# Designing a nanobody against the molybdopterin synthase sulfur carrier subunit

Target, the molybdopterin synthase sulfur carrier subunit: MKVTIKLFAAARDAVGRRELVVDLEEGATAADLFEKLAGEFPKLNELAPFLLLSINREYAKREQALSEGDEIALIPPVSGG

Starting nanobody, numbered sequentially along the chain: QVQLQESGGGLVQAGGSLRLSCAASGSTSNINYMGWYRQAPGKQRELLASIDRKKYAIYADSVKDRFTISRDNAKNTVYLQINSLKPEDTAVYYCNSVIKLEDGTRITYWGQGTQVTVSS

Computed backbone of the complex, before any changes:
Amino acid sequence: MKVTIKLFAAARDAVGRRELVVDLEEGATAADLFEKLAGEFPKLNELAPFLLLSINREYAKREQALSEGDEIALIPPVSGG
Amino acid sequence: QVQLQESGGGLVQAGGSLRLSCAASGSTSNINYMGWYRQAPGKQRELLASIDRKKYAIYADSVKDRFTISRDNAKNTVYLQINSLKPEDTAVYYCNSVIKLEDGTRITYWGQGTQVTVSS
Repeated sequence: MKVTIKLFAAARDAVGRRELVVDLEEGATAADLFEKLAGEFPKLNELAPFLLLSINREYAKREQALSEGDEIALIPPVSGG
Repeated sequence: QVQLQESGGGLVQAGGSLRLSCAASGSTSNINYMGWYRQAPGKQRELLASIDRKKYAIYADSVKDRFTISRDNAKNTVYLQINSLKPEDTAVYYCNSVIKLEDGTRITYWGQGTQVTVSS
């Protein structure tokens, strides 16, 4: 299945891209996606515990299953407000 | 240790295609990821595509429709098919590989690069 990843702020800088298309196994969760991205991009691995996740513009948990065509945003938290 | 050798670059007319190859040698049994990046003069090196051992790929959105990554695990070789080339695709194209060690440490190896030049 294919999903689109949008990367913001420090996550975008860690990857060097604003948007990725990622192939995943059927039944993969957001946690599986994070493991794959952390494996490819070491600087993103450092951010992974702190990233906020949305799926199709709605807050989501990391154990949530992904579906074909999902749009996932990885958003670092903004400190101070 | 892993050594990477890119090939397949060259001069091509706009609208043309090239197939880049990158052969890995050395301690290749533990390569988790192989990928392609490029760097144009005065720009930062940028990801194009990456592929894992199970052949699941990651693409930069900007190239997903023109570039295709593939991998031959038996030959420890990664390929990048680059189609519909434009002058702005002119760059040095680099292969990399990522090995995950038993303690979780990741080591990245880079090739020397192959020049792709697209004429208008």

Every structure here is predicted, and every statement about binding is inferred from those predictions without any measurement.

## CDR2 and its neighbors

Round 1 applies Y56->F + I58->G to the starting design, which serves as the baseline. The binder's Y56 lies against target D23, L24 and E25 and hydrogen bonds to the backbone of target K36, while its I58 nestles among target L20, V22, K36 and E40. The variant is expected to be a much weaker binder and is discarded. No reliable complex is predicted. Phenylalanine lacks the hydroxyl and glycine removes a whole hydrophobic side chain, so either change could be responsible.

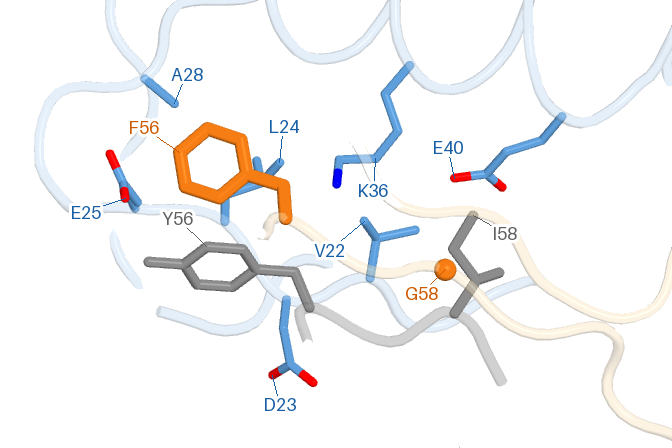
Y56->F + I58->G near target V22, D23, L24 and K36, with old side chains gray, new ones orange and target residues blue. Here and below, any dashes link polar atoms that lie close in one sampled model; a bond that most other predictions lack is treated as absent in the text.

Round 2 combines K54->Y + Y56->W + R106->W. Besides the Y56 contacts, this involves the salt bridge from binder K54 to target E25 and the contact of binder R106 with target G39. Much weaker binding is expected, and the baseline stands. The model finds no convincing placement. Trading positive charges for bulky rings may suit this acidic surface poorly, but the substitutions cannot be judged separately.

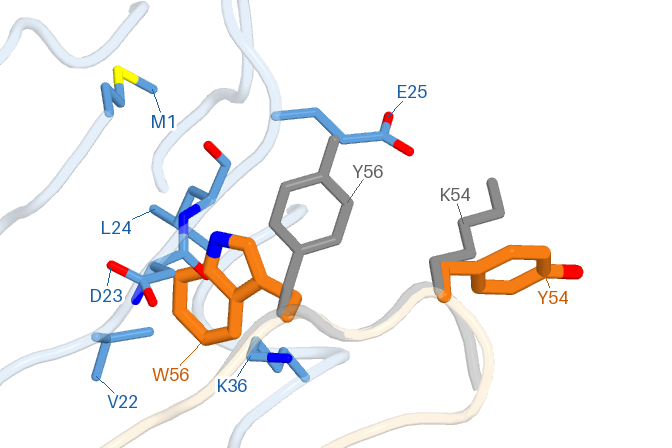
Y56->W and K54->Y, overlaid on the baseline pose near target D23, L24, E25 and K36.

## CDR1 and CDR2 along the target helix and strand

Round 3 tests Y33->H + A57->N. The binder's Y33 rests on G39 and E40 of the target helix, and its A57 forms a backbone hydrogen bond with D23 of the target strand. This pair is expected to make a far weaker binder and is dropped. With no dependable pose, it is unclear whether the smaller ring or the larger, polar asparagine is at fault.

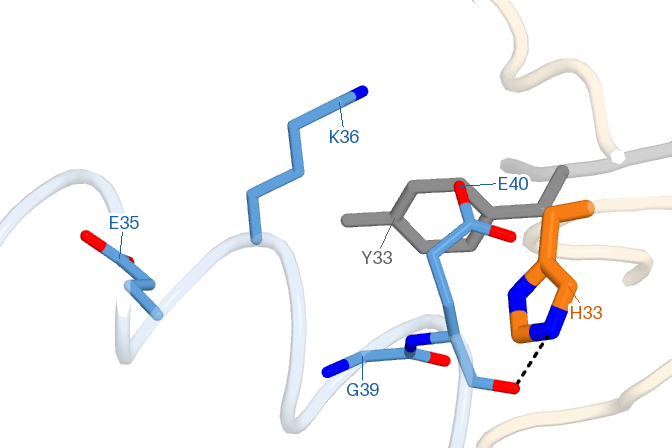
Y33->H beside target E35, K36, G39 and E40.

Round 4 brings together Y33->H + Y56->W + E102->S. The binder's tyrosines sit as before, Y33 at target G39 and E40 and Y56 between target D23 to E25 and K36. Its E102, in CDR3, has no lasting contact. The result is expected to be a stronger binder and becomes the baseline.

The binder's H33 now hydrogen bonds to target E40. Its W56 keeps the bond to the K36 backbone and spreads over target L24, E25, A28, D32 and K36, while S102 stays clear of the target. Binder R106 gains a hydrogen bond to the backbone of target G39. In exchange, binder E46 loses its packing on target R17, D61 its backbone bond to target E19, and K100 its salt bridge to target E35.

The broader indole plausibly covers the space between strand and helix better, although no substitution is isolated here. Since W56 and H33 are both tolerated, suspicion in rounds 2 and 3 shifts to the accompanying changes.

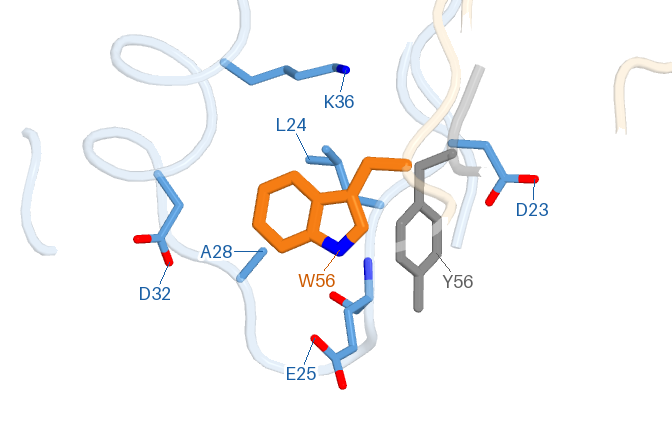
Y56->W among target D23, L24, E25, A28, D32 and K36.

## The CDR2 strand and the contact from CDR3

Round 5 makes I58->L + Y59->L + R106->V. The binder's I58 occupies the patch around target L20 and V22, Y59 pairs its backbone with target V21, and R106 touches target P42 as well as bonding to G39. The expectation is a far weaker binder, so none of these is kept. The complex cannot be modelled with confidence. Leucine branches differently from isoleucine and valine cannot make arginine's side-chain hydrogen bonds, and either difference may matter.

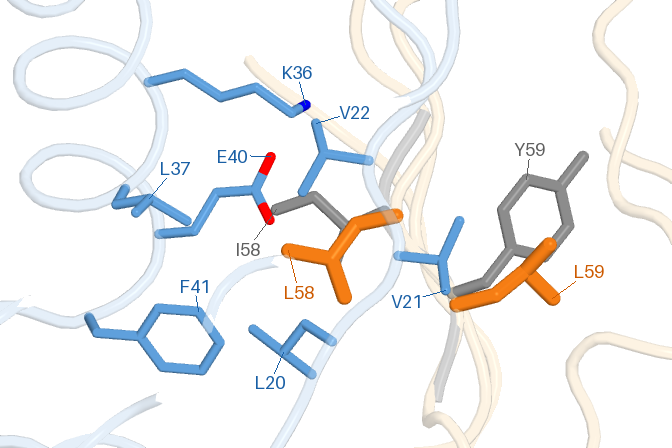
I58->L and Y59->L near target L20, V21, V22 and K36.

In round 6, D52->E + W56->A alters the binder's salt bridge to target K36 and the ring that lies against the same lysine. Binding is expected to weaken greatly, and the baseline is retained. No trustworthy pose emerges. Alanine probably leaves the indole's space empty, while the longer glutamate may misplace the negative charge.

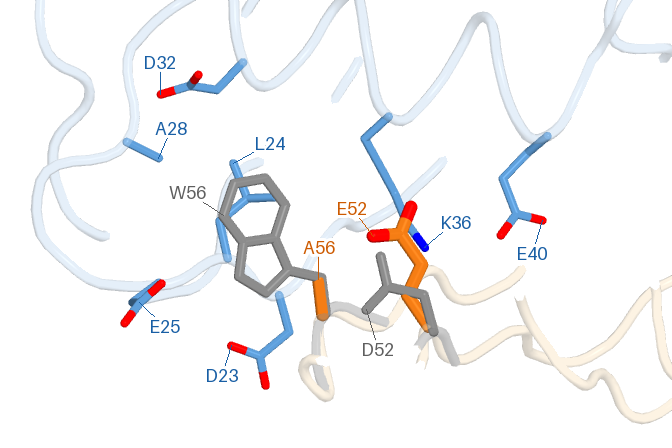
W56->A and D52->E, overlaid on the baseline pose near target L24, D32, K36 and E40.

Round 7 tries I58->V + Y59->M + R106->F, at the binder positions that meet target L20 and V22, V21, and G39 and P42, respectively. This too is expected to be a much weaker binder and is set aside. Its placement is uncertain. Valine keeps isoleucine's branching but fills less space. As in round 5, however, the tyrosine and arginine disappear too, so the cause remains open.

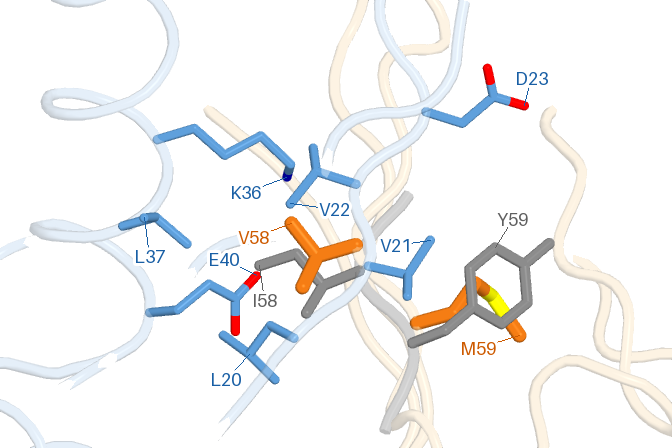
I58->V and Y59->M near target L20, V21, V22 and K36.

Round 8 changes one residue, A57->K, where the binder's backbone pairs with target D23. The variant is expected to be a much weaker binder and is not carried forward. The backbone pairing survives and binder Y37 gains a hydrogen bond to target E40, but the bonds from binder W56 to target K36 and from binder R106 to target G39 vanish. Lysine forms no salt bridge with the nearby aspartate. A longer side chain here may shift how the binder sits, which would also fit the asparagine of round 3.

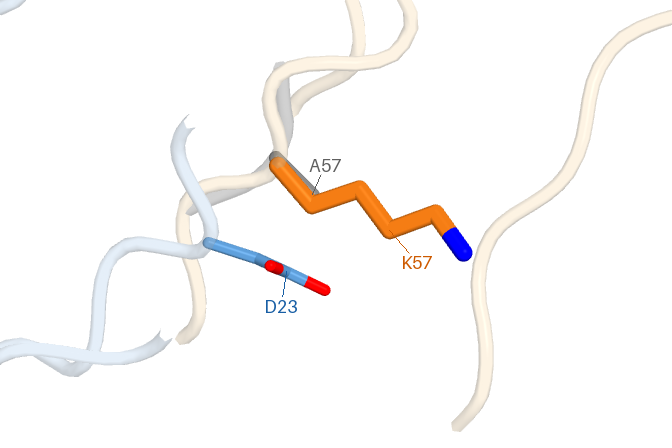
A57->K next to target D23.

Round 9 introduces I107->P in CDR3, where the binder's isoleucine has no persistent contact. A far weaker binder is expected, and isoleucine stays. Proline does not engage the target either. Binder H33 picks up contact with target G39, but R106 loses its hydrogen bond to that glycine. Proline restricts the backbone, so it may disturb the positioning of the adjacent arginine.

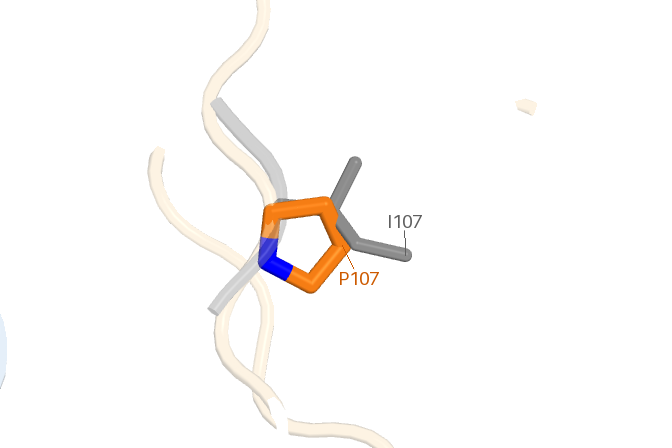
I107->P, with the earlier binder overlaid on the new pose and no target residue close enough to draw.

Round 10 applies W56->R + I58->V + Y59->F. These binder residues cover the target surface around L24 and A28, fill the patch at L20 and V22, and pair with V21. The combination is expected to bind much more weakly and is discarded. The prediction gives no credible pose. Arginine might seem suited to target E25 and D32, but it probably cannot replace the indole's broad surface, and the other changes may add to the loss.

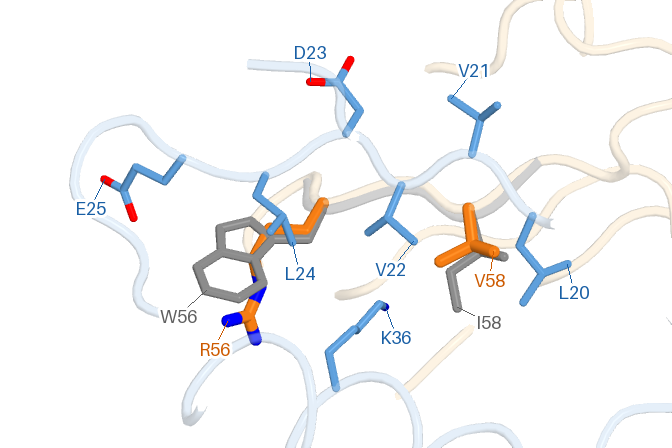
W56->R and I58->V, overlaid on the baseline pose near target V22, L24, E25 and K36.

## Loop positions in and around the interface

Round 11 is K54->R alone. In the current baseline, the binder's K54 no longer holds any steady contact. The arginine variant is expected to be a stronger binder and takes over as the baseline. R54 forms no stable contact either, so the contacts do not explain the gain, though the positive charge near an acidic surface is preserved.

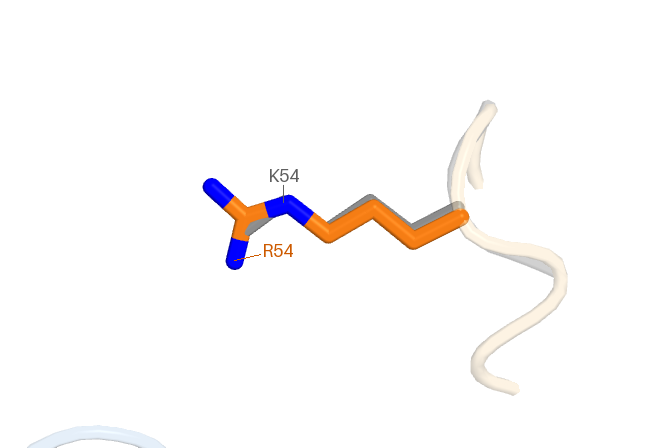
K54->R, with no target residue close enough to draw.

Round 12 pairs N30->S + A57->K. The binder's N30 has no regular partner on the target, and A57 still bonds through its backbone to target D23. Much weaker binding is expected, leaving the baseline unchanged. S30 stays free, while K57 keeps the backbone bond and leans on target D23. Binder Y37 bonds to target E40 and R54 forms a salt bridge with target E25, yet R106 again loses its bond to target G39. The resemblance to round 8 points to K57, and shows that added contacts need not mean a better design.

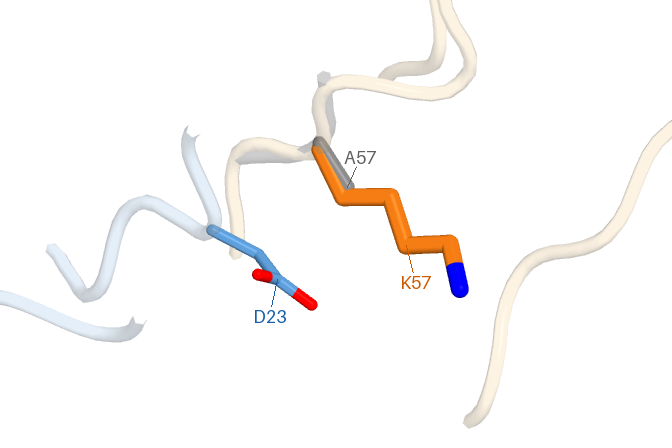
A57->K beside target D23.

Round 13 makes M34->E + T108->V, in the binder's CDR1 and CDR3, and neither original residue maintains contact with the target. The design is expected to be a stronger binder, and both substitutions enter the baseline. The new side chains also stay off the target, so the gain has no explanation in the contacts and cannot be assigned to either. Position 34 usually faces a nanobody's core, which makes a glutamate there a feature to treat cautiously.

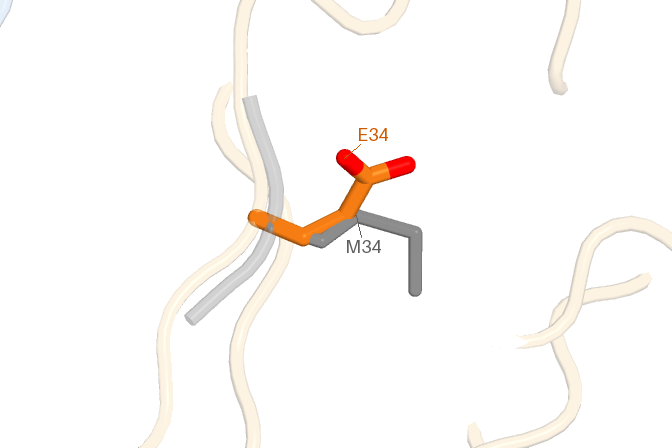
M34->E, with no target residue near enough to show.

## CDR2 packing and the charges around it

Round 14 tests W56->K + I58->Q, replacing the binder side chains that flank target K36 and reach target L24 and V22. The prediction is for a far weaker binder, and the pair is rejected. No well-defined complex results. Flexible polar side chains are likely poor substitutes on this partly hydrophobic surface, and a lysine might also repel target K36.

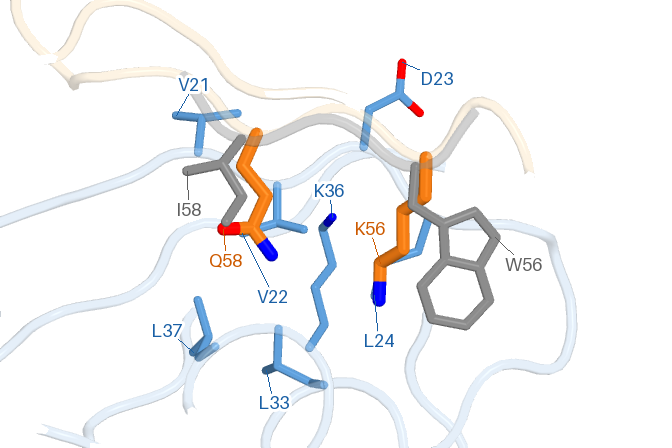
W56->K and I58->Q, overlaid on the baseline pose near target V22, L24, L33 and K36.

Round 15 isolates R54->Y, at a binder residue that now only grazes target K36. The variant is expected to be a much weaker binder, so arginine remains. The model cannot place it reliably, and so light a contact does not account for so large a loss. Together with rounds 2 and 11, the result suggests that position 54 prefers a flexible, positive side chain to an aromatic ring.

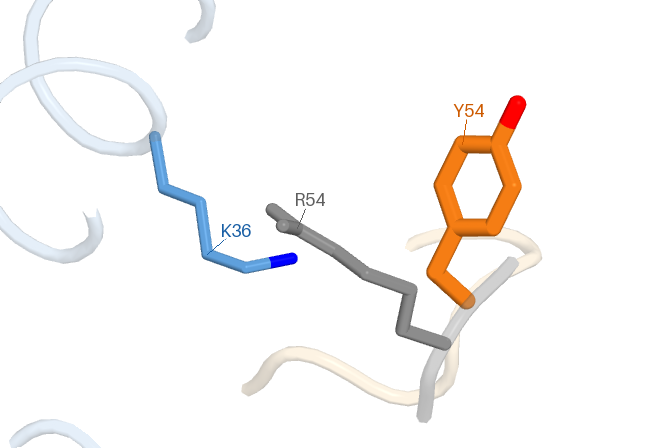
R54->Y near target K36.

Round 16 combines A57->D + I58->Y + Y59->F. The binder's A57 and Y59 pair with the backbone of target D23 and V21, and I58 packs between them against target L20 and V22. Binding is expected to be far weaker, and the baseline holds. There is no reliable pose to inspect. Aspartate would put a negative charge beside target D23, and tyrosine may be too large for the isoleucine's site.

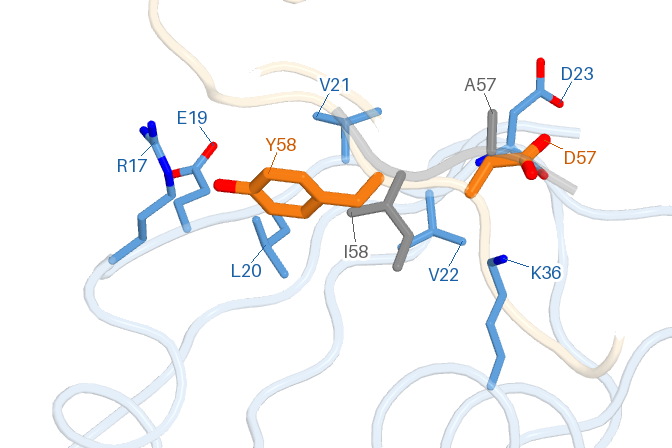
I58->Y and A57->D, overlaid on the baseline pose near target L20, V21, V22 and D23.

Round 17 applies S50->H + W56->K. The binder's S50 hydrogen bonds to target E40, and W56 spans target L24 to K36. A much weaker binder is expected, and neither substitution is adopted. The placement is again uncertain. Histidine may crowd a site that serine fits, while lysine gives up the aromatic surface, as in round 14.

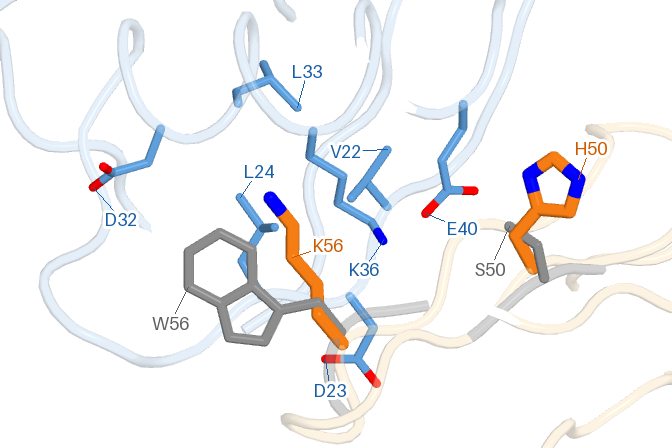
W56->K and S50->H, overlaid on the baseline pose near target L24, D32, K36 and E40.

## CDR3 at the target helix

Round 18 is K100->R, where the binder's lysine only brushes target G39. The variant is expected to bind about as well as the baseline, which is kept. Arginine makes the same faint contact, suggesting that either long, positive side chain serves at this edge.

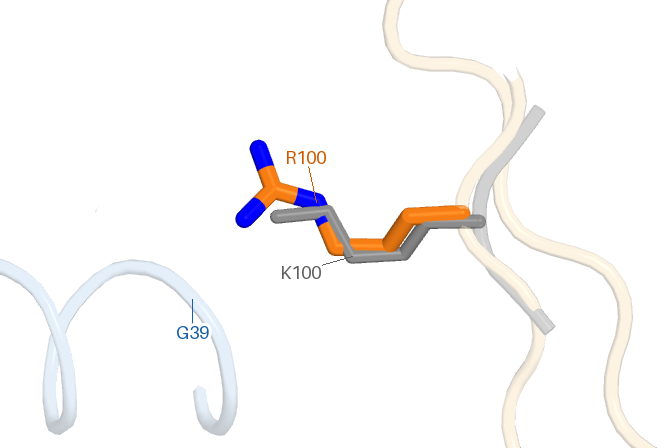
K100->R near target G39.

## What the target asks of a binder

The best design is the baseline set in round 13, carrying Y33->H + M34->E + K54->R + Y56->W + E102->S + T108->V. It is expected to be a much stronger binder than the starting nanobody, and its interface is predicted with confidence.

Final design: QVQLQESGGGLVQAGGSLRLSCAASGSTSNINHEGWYRQAPGKQRELLASIDRRKWAIYADSVKDRFTISRDNAKNTVYLQINSLKPEDTAVYYCNSVIKLSDGTRIVYWGQGTQVTVSS

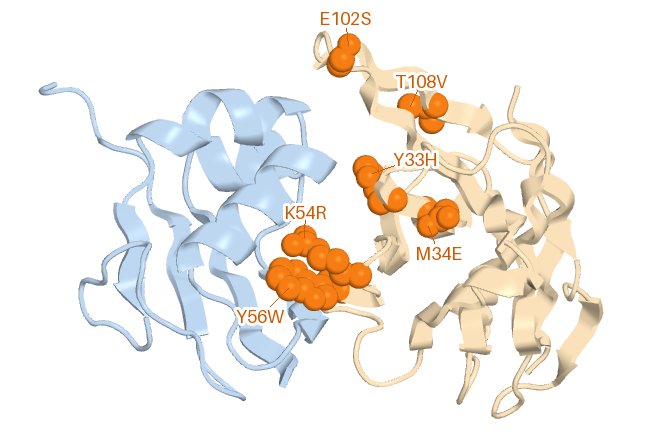
The whole final complex, with the target pale blue, the binder pale orange and side chains that differ from the start as orange spheres.

The predictions favor a CDR2 that pairs with the target strand, through the backbones of binder A57 and Y59 at target D23 and V21. They favor a small side chain at binder position 57, a large aromatic at 56 reaching target L24, A28 and K36, and isoleucine at 58 against target L20 and V22. Every variant replacing I58 or Y59 fares much worse, though always alongside other substitutions.

Along the target helix, the favored design uses a short acidic side chain, D52, for target K36, and places S50 and H33 against target E40. Binder R106 bonds to the backbone of target G39 and rests on P42. The binder's framework completes the site, with E46, L47 and A60 around target R17, L47 also on F41, and K64 on V21. Lysine or arginine suits binder positions 54 and 100, with arginine preferred at 54.

The clearest things to avoid, each tested alone, are lysine at binder position 57, tyrosine at 54 and proline at 107. Combined substitutions also argue against small or charged residues at 56 and against reshaping the side chain at 58.